Client: The target is the ribosomal-processing cysteine protease Prp from Vagococcus.

Target sequence: MITATFDYTEKVYSFSVVGHAEYAEQGKDIVCASVSSLSTMIANEVLNRCDNAICRVEDGLLSCQVDLNKFEHADSYHISSLFEMLEMNLKEIEKQYPDNVKVLNDTDSAMWYDQ

Starting minibinder: SRNEVFAGASALFLRALEALAERGVSPDNVLVAYFEFEEDPDGNVEIEFELLILDDDGNPTYRVVLEIDETSSSVEIFDLNTGEQIV

Computed backbone of the complex, before any changes:
């Protein structure tokens, strides 16, 4: 199973993709290939746009983090859209393959109570 | 809507890899060679992917072009060894 976790708390945008889909054997696992290539693409795009992005790549782990508080509104909107696009894409894969992909969003919702 | 375009992009991605798998093409080495995400002033979103399917030696064997917006979607697959469009 792949577990993808997103966190947008205080405009520090992060995702991590951990594990293996185990949908099919190596060379036939389209679920694993789709998740890996989509998540790698977004990480590379964030790295290309953001000097302060922190990405980590290991076997069975990809993570990426960027602090959007350091950007102007237009730039932060574009970058946040990349994270949200990845989340929505992976949720669609989870919908089709719920035994192989799980998507979590751990964003601290208590922030909206500070008003 | 923006969310519908986002969700639809993964469906196109999966459909492209499924079509190649039916032809015996391994999905182990997929490179996203091009990615474009645009939003116009009216809030309409367009996404484009260009994928290269690499063999075990790192040579491109197929090129996949995926496009999706609020009204349409397309998948095109090209065999780079023969020059033939197969989807």
């Amino acid at each position: 199973m792949i577990t993808a976790t997103f966190d947008y708390t205080e405009k520090v945008y992060s995702f991590s993709v951990v594990g293996h889909a185990e949908y099919a054997e190596q060379g036939k696992d389209i679920v694993c290939a789709s998740v890996s290539s989509l998540s790698t693409m977004i990480a590379n795009e964030v790295l290309n746009r953001c000097d302060n992005a922190i990405c980590r790549v290991e076997d069975g782990l990809l993570s990426c983090q960027v602090d959007l508080n350091k950007f102007e509104h237009a730039d932060s909107y574009h970058i946040s859209s990349l994270f949200e696009m990845l989340e929505m894409n992976l949720k669609e894969i989870e919908k089709q393959y719920p035994d192989n992909v799980k998507v979590l969003n751990d964003t601290d919702s208590a922030m909206w109570y500070d008003q | 809507s923006r969310n519908e375009v986002f969700a639809g992009a993964s469906a196109l991605f999966l459909r492209a890899l499924e079509a190649l798998a039916e032809r015996g093409v391994s999905p182990d080495n997929v490179l996203v060679a091009y990615f474009e995400f645009e939003e116009d002033p009216d809030g309409n979103v367009e996404i484009e992917f260009e994928l290269l399917i690499l063999d075990d030696d790192g040579n491109p064997t197929y090129r996949v072009v995926l496009e999706i917006d609020e009204t349409s979607s397309s998948v095109e697959i090209f065999d780079l060894n023969t020059g033939e469009q197969i989807v």

Consultant: All structures and binding outcomes here are computed predictions, with no experimental test behind them.

Client: Following D28Y in the binder, how does binding compare with the start?

Consultant: It is predicted to be worse. In a binder loop, D28 rests against target G27 and hydrogen-bonds to its backbone. Tyrosine leaves the binder without a reliable placement, perhaps because its bulky ring cannot reproduce that close polar contact. The start is kept.

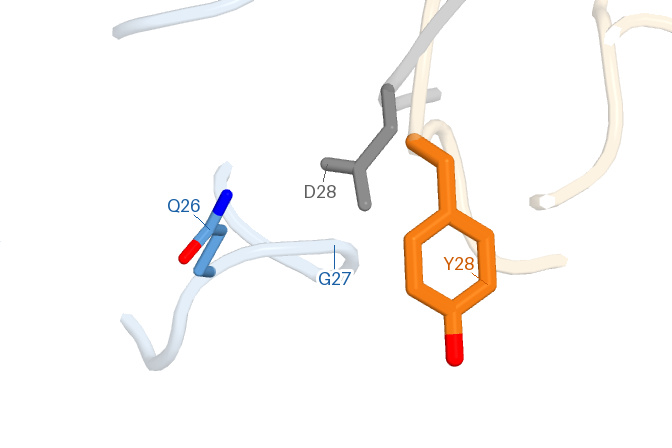
Binder D28Y near target Q26 and G27, with the old side chain gray, the new one orange and target residues blue. Dashes in these pictures mark polar contacts in a single prediction; the text goes by what most predictions agree on, which may be fewer bonds.

Client: Does A21M push affinity up or down?

Consultant: Neither direction, the predictions suggest. A21, in the binder's first helix, only grazes target I30, while methionine reaches both K28 and I30. The extra contact brings no clear benefit, so alanine stays.

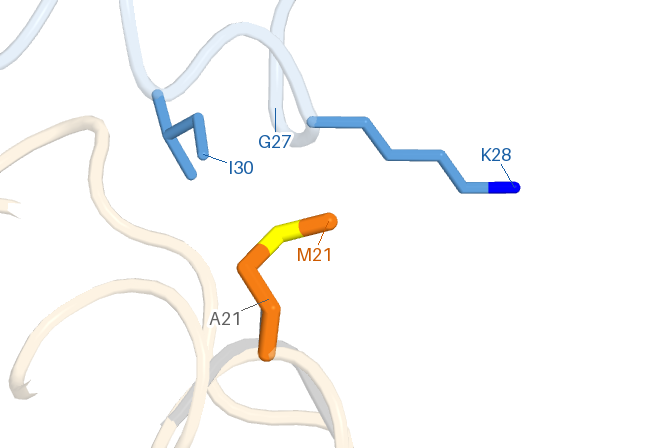
A21M beside target G27, K28 and I30.

Client: What's the binding outcome of S26E?

Consultant: A predicted reduction, so it is dropped. Like D28, binder loop residue S26 touches target G27 and hydrogen-bonds to its backbone. Glutamate's length or charge may suit that spot poorly, though the variant's placement is too uncertain to tell.

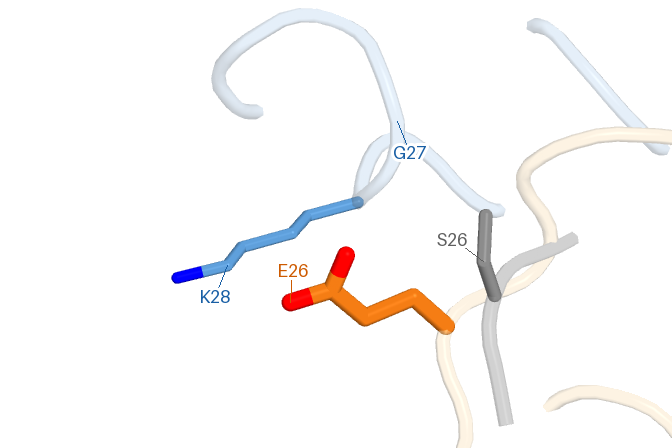
S26E near target G27 and K28.

Client: Predict the consequence of A7H+A11L+L14Y for target engagement.

Consultant: Much weaker engagement is expected. Along the binder's first helix, A7 skims target M88, N89 and E92, A11 skims Q96, and L14 sits against I93 and Y97. Enlarging all three may crowd this face, but no dependable complex emerges and no single replacement can be blamed. The start stays.

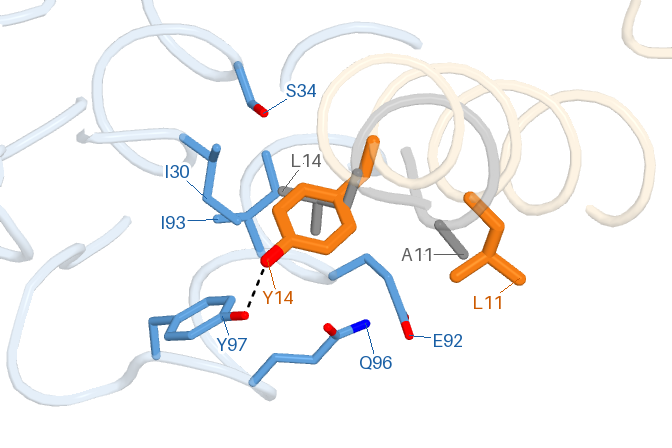
L14Y+A11L with target I30, I93, Q96 and Y97.

Client: Does N3L+F13Y+L17Q improve complementarity at the interface?

Consultant: No, predicted binding worsens greatly, and it is set aside. Binder N3 hardly reaches target M88, but F13 lies against target S34, S37 and L38, and L17 against I30, A33 and S34. The new contacts are uncertain. Burying polar groups at those two packed helix positions could be costly without hydrogen-bond partners.

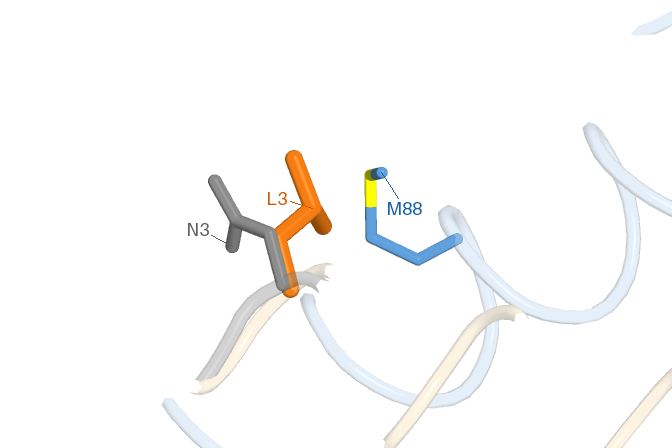
N3L near target M88, with the variant laid onto the earlier design's pose.

Client: How does A7L+A9S+F35Y compare with the best design so far?

Consultant: It is predicted to bind worse, leaving the start in place. Both binder alanines make only marginal contact, whereas F35, on the first strand, meets target M41, L82 and M85. A hydroxyl may be unwelcome in that greasy patch, but three replacements and an unresolved binding mode leave the cause open.

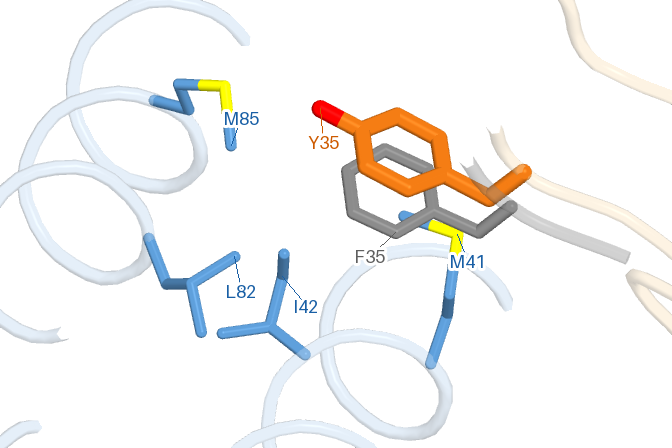
F35Y among target M41, I42, L82 and M85.

Client: Which way does E39M move affinity?

Consultant: Neither way appreciably, as modelled. On the binder's first strand, E39 touches and hydrogen-bonds to target Y77. Methionine loses that bond but contacts Y77 and S81. Elsewhere, binder F37 gains target M85, while R2 loses its bond to S81 and V30 its contact with S37. These changes may cancel, and E39 stays.

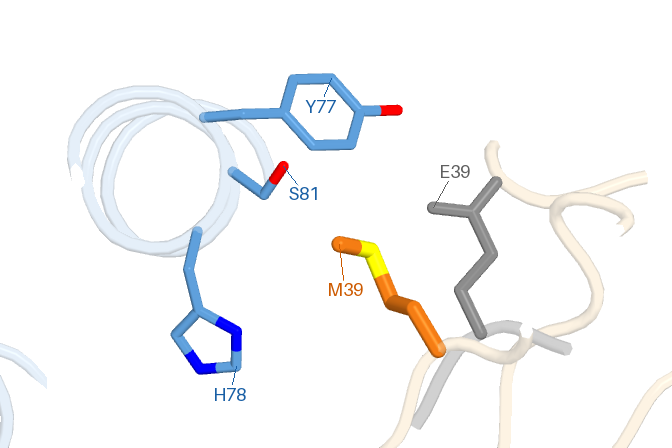
E39M beside target Y77, H78 and S81.

Client: What's the outcome of S10D+F13K+I47W?

Consultant: A large reduction in predicted binding, so none is kept. Binder S10 hydrogen-bonds with target N89, F13 covers S34, S37 and L38, and I47, on the second strand, touches M85. The variant has no trustworthy placement. Buried charges or tryptophan's bulk could each be responsible.

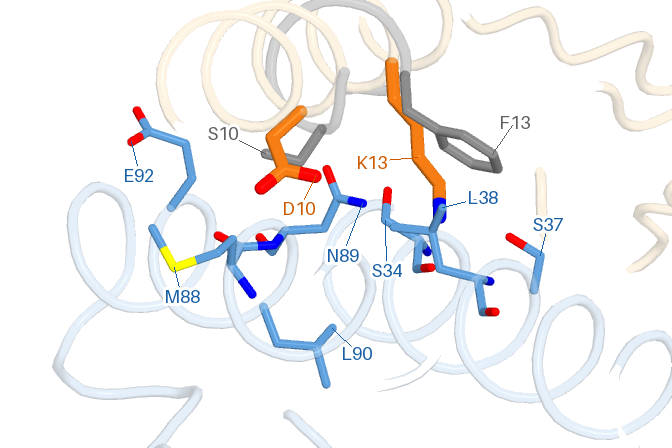
S10D+F13K near target S34, S37, L38 and N89, with the variant laid onto the earlier design's pose.

Client: Predict the consequence of S10L alone.

Consultant: Weaker engagement is expected. The binder's serine nestles against target N89, with hydrogen bonds involving both backbones. With leucine, the complex cannot be placed reliably. I infer that there is little room between the helices here. Serine stays.

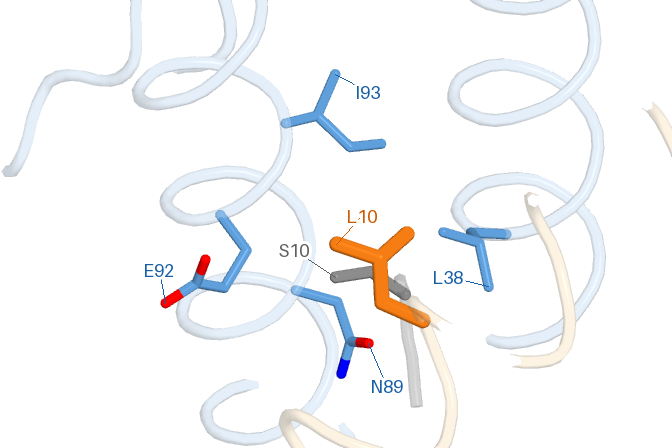
S10L among target L38, N89, E92 and I93.

Client: Does L17F improve complementarity?

Consultant: Yes, predicted binding improves greatly, making this the best design so far. Phenylalanine meets the same target residues as leucine, I30, A33 and S34, and its broad ring plausibly fills the space over the small alanine and serine more completely. Binder R2 also gains a hydrogen bond to target Y77, and F6 reaches S81. Some binder contacts go: F13 with target S34, L14 with I93, and the S26 bond to G27.

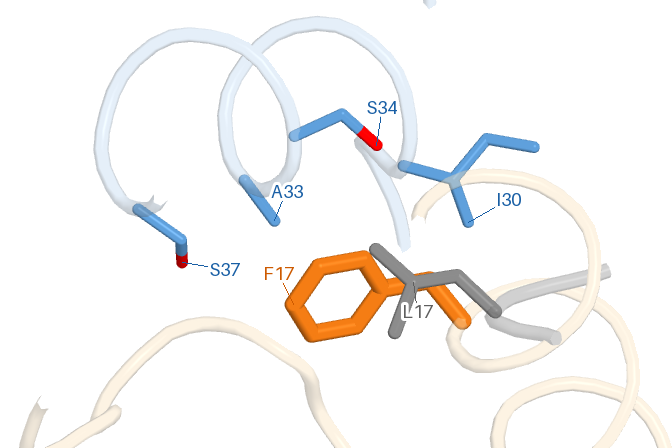
L17F against target I30, A33, S34 and S37.

Client: Following A7L+E39K, how does the binder compare with the L17F design?

Consultant: It is predicted to bind worse, so neither is kept. Binder L7 now leans on target M88, but K39 has no steady partner, where glutamate still brushed Y77. Binder R2 also shifts from target Y77 to H78. Losing contact around Y77 may matter, though the two replacements cannot be separated.

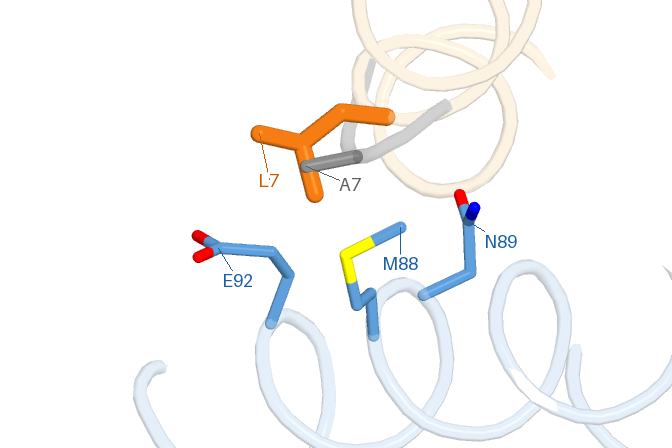
A7L near target M88, N89 and E92.

Client: I'd welcome your opinion on whether A9L+A21V+P27V pushes affinity up or down.

Consultant: Up, by prediction, and all three carry forward. Binder L9 keeps its backbone hydrogen bond to target N89 and adds hydrophobic contact with L38 and M85, while V21 reaches target K28. In the loop, V27 retains target K28 and A33 and forms a backbone-to-backbone hydrogen bond with G27, plausibly using the amide hydrogen that proline lacks. Any of these could contribute.

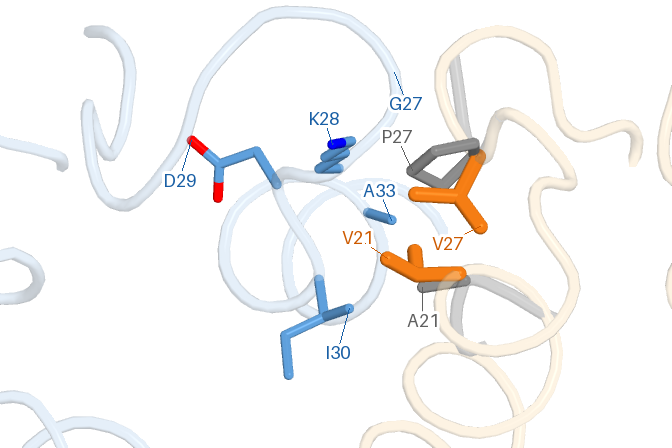
P27V+A21V with target G27, K28, I30 and A33.

Client: What's the binding outcome of F17V+V27F?

Consultant: A large predicted reduction, so both are dropped. Binder V17 holds only target I30, giving up A33 and S34. F27 keeps the G27 backbone bond and A33 but loses K28. Binder F13 and L14 also lose target L38 and I30, respectively. This fits a need for bulk at position 17, though the loop replacement may share the blame.

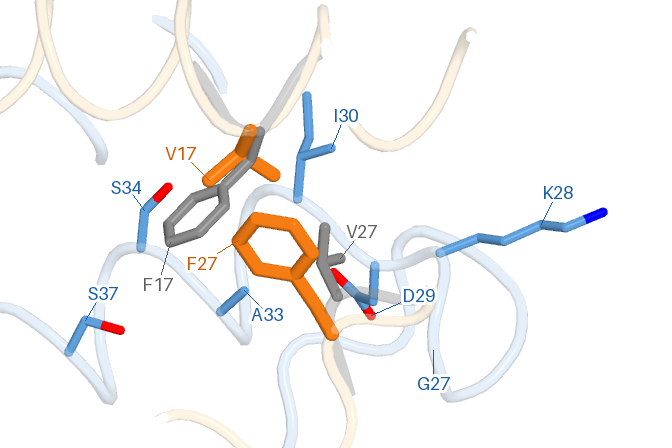
V27F+F17V with target G27, K28, I30, A33 and S34.

Client: What do you predict for target engagement with F6I+F49V?

Consultant: Stronger engagement is expected, and this becomes the best design so far. In the binder's helix, I6 keeps target M85, M88 and the backbone bond to N89, but loses S81. On the second strand, V49 still touches target M41. Binder F35 gains target I42 and V21 gains I30, while some other contacts lapse. Smaller side chains may let their neighbors settle better, but neither is examined alone.

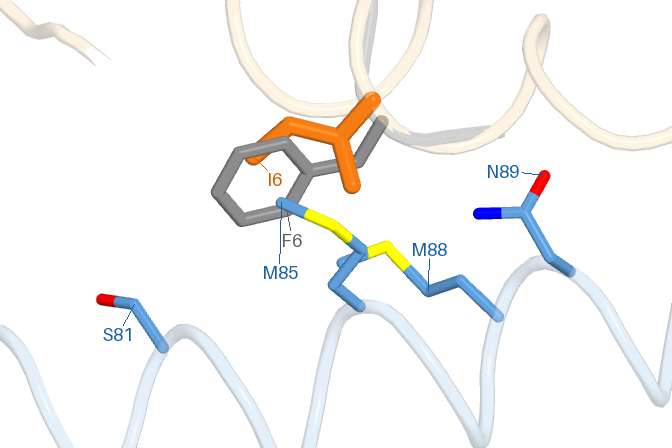
F6I beside target S81, M85, M88 and N89.

Client: Does L9Y+D28N+I47Y improve the fit to the target?

Consultant: No, predicted binding worsens, and none is kept. Binder Y9 makes only the backbone bond to target N89, as L9 does by this stage, and Y47 touches M85 as isoleucine does. Binder N28 trades a hydrogen bond to the target's G27 backbone for one to Q26. That trade may cost something, but the contacts offer no clear explanation.

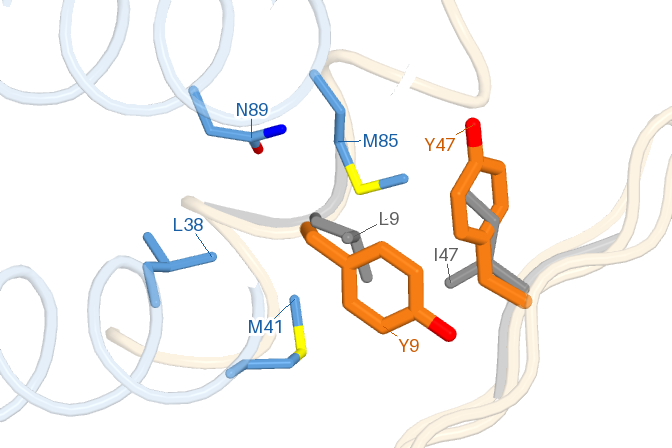
L9Y+I47Y with target L38, M41, M85 and N89.

Client: Following A7S+S10A+V21A, how does binding compare with the best design so far?

Consultant: It is predicted to be comparable, so the design stays as it is. Binder S7, like alanine, only skims target M88, N89 and E92. A10 preserves serine's backbone bond to N89 and its contacts with N89 and I93, suggesting that smallness matters more than the hydroxyl. Binder A21 loses target K28 and only grazes I30, with no evident net penalty.

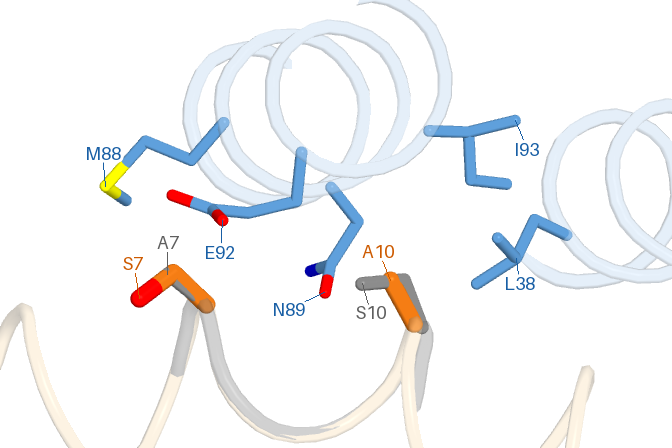
S10A+A7S near target M88, N89, E92 and I93.

Client: Which design is best overall?

Consultant: The one carrying F6I+A9L+L17F+A21V+P27V+F49V, which is predicted to bind far better than the start, with a confidently modelled interface.

Its sequence: SRNEVIAGLSALFLRAFEALVERGVSVDNVLVAYFEFEEDPDGNVEIEVELLILDDDGNPTYRVVLEIDETSSSVEIFDLNTGEQIV

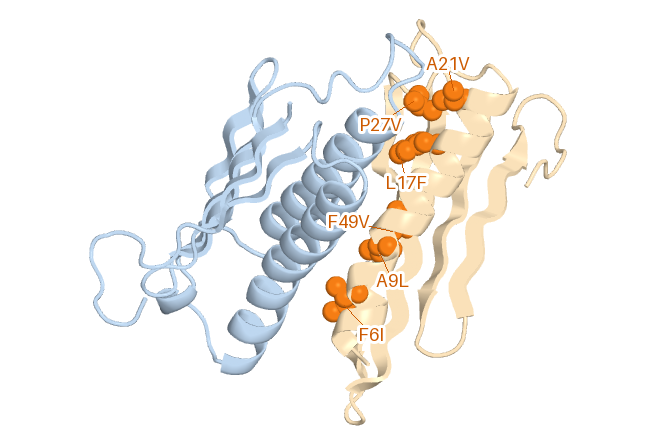
The final complex, with the target pale blue, the binder pale orange and side chains that differ from the start as orange spheres.

Client: What does this target want from a binder?

Consultant: The predictions favor a largely hydrophobic face with carefully matched side-chain sizes. On the binder's helix, the clearest preference is phenylalanine at 17, over target I30, A33 and S34. Alongside it, binder F13 covers target S37 and L38, L14 reaches Y97, and I6 meets M85 and M88. Position 10 suits serine or alanine beside target N89.

On the binder's strands, nonpolar V32, F35, F37, I47 and V49 cover the region around target M41 and M85. In the loop, binder V27 and D28 supply hydrogen bonds to the target's G27 backbone. The support for binder I6, L9, V21, V27 and V49 comes only from combined replacements.

The predictions argue against leucine at binder position 10, glutamate at 26 and tyrosine at 28. More tentatively, they disfavor shrinking 17 or adding polarity at 13, 17 and 35. Extra contact alone, as with methionine at 21, need not improve predicted binding.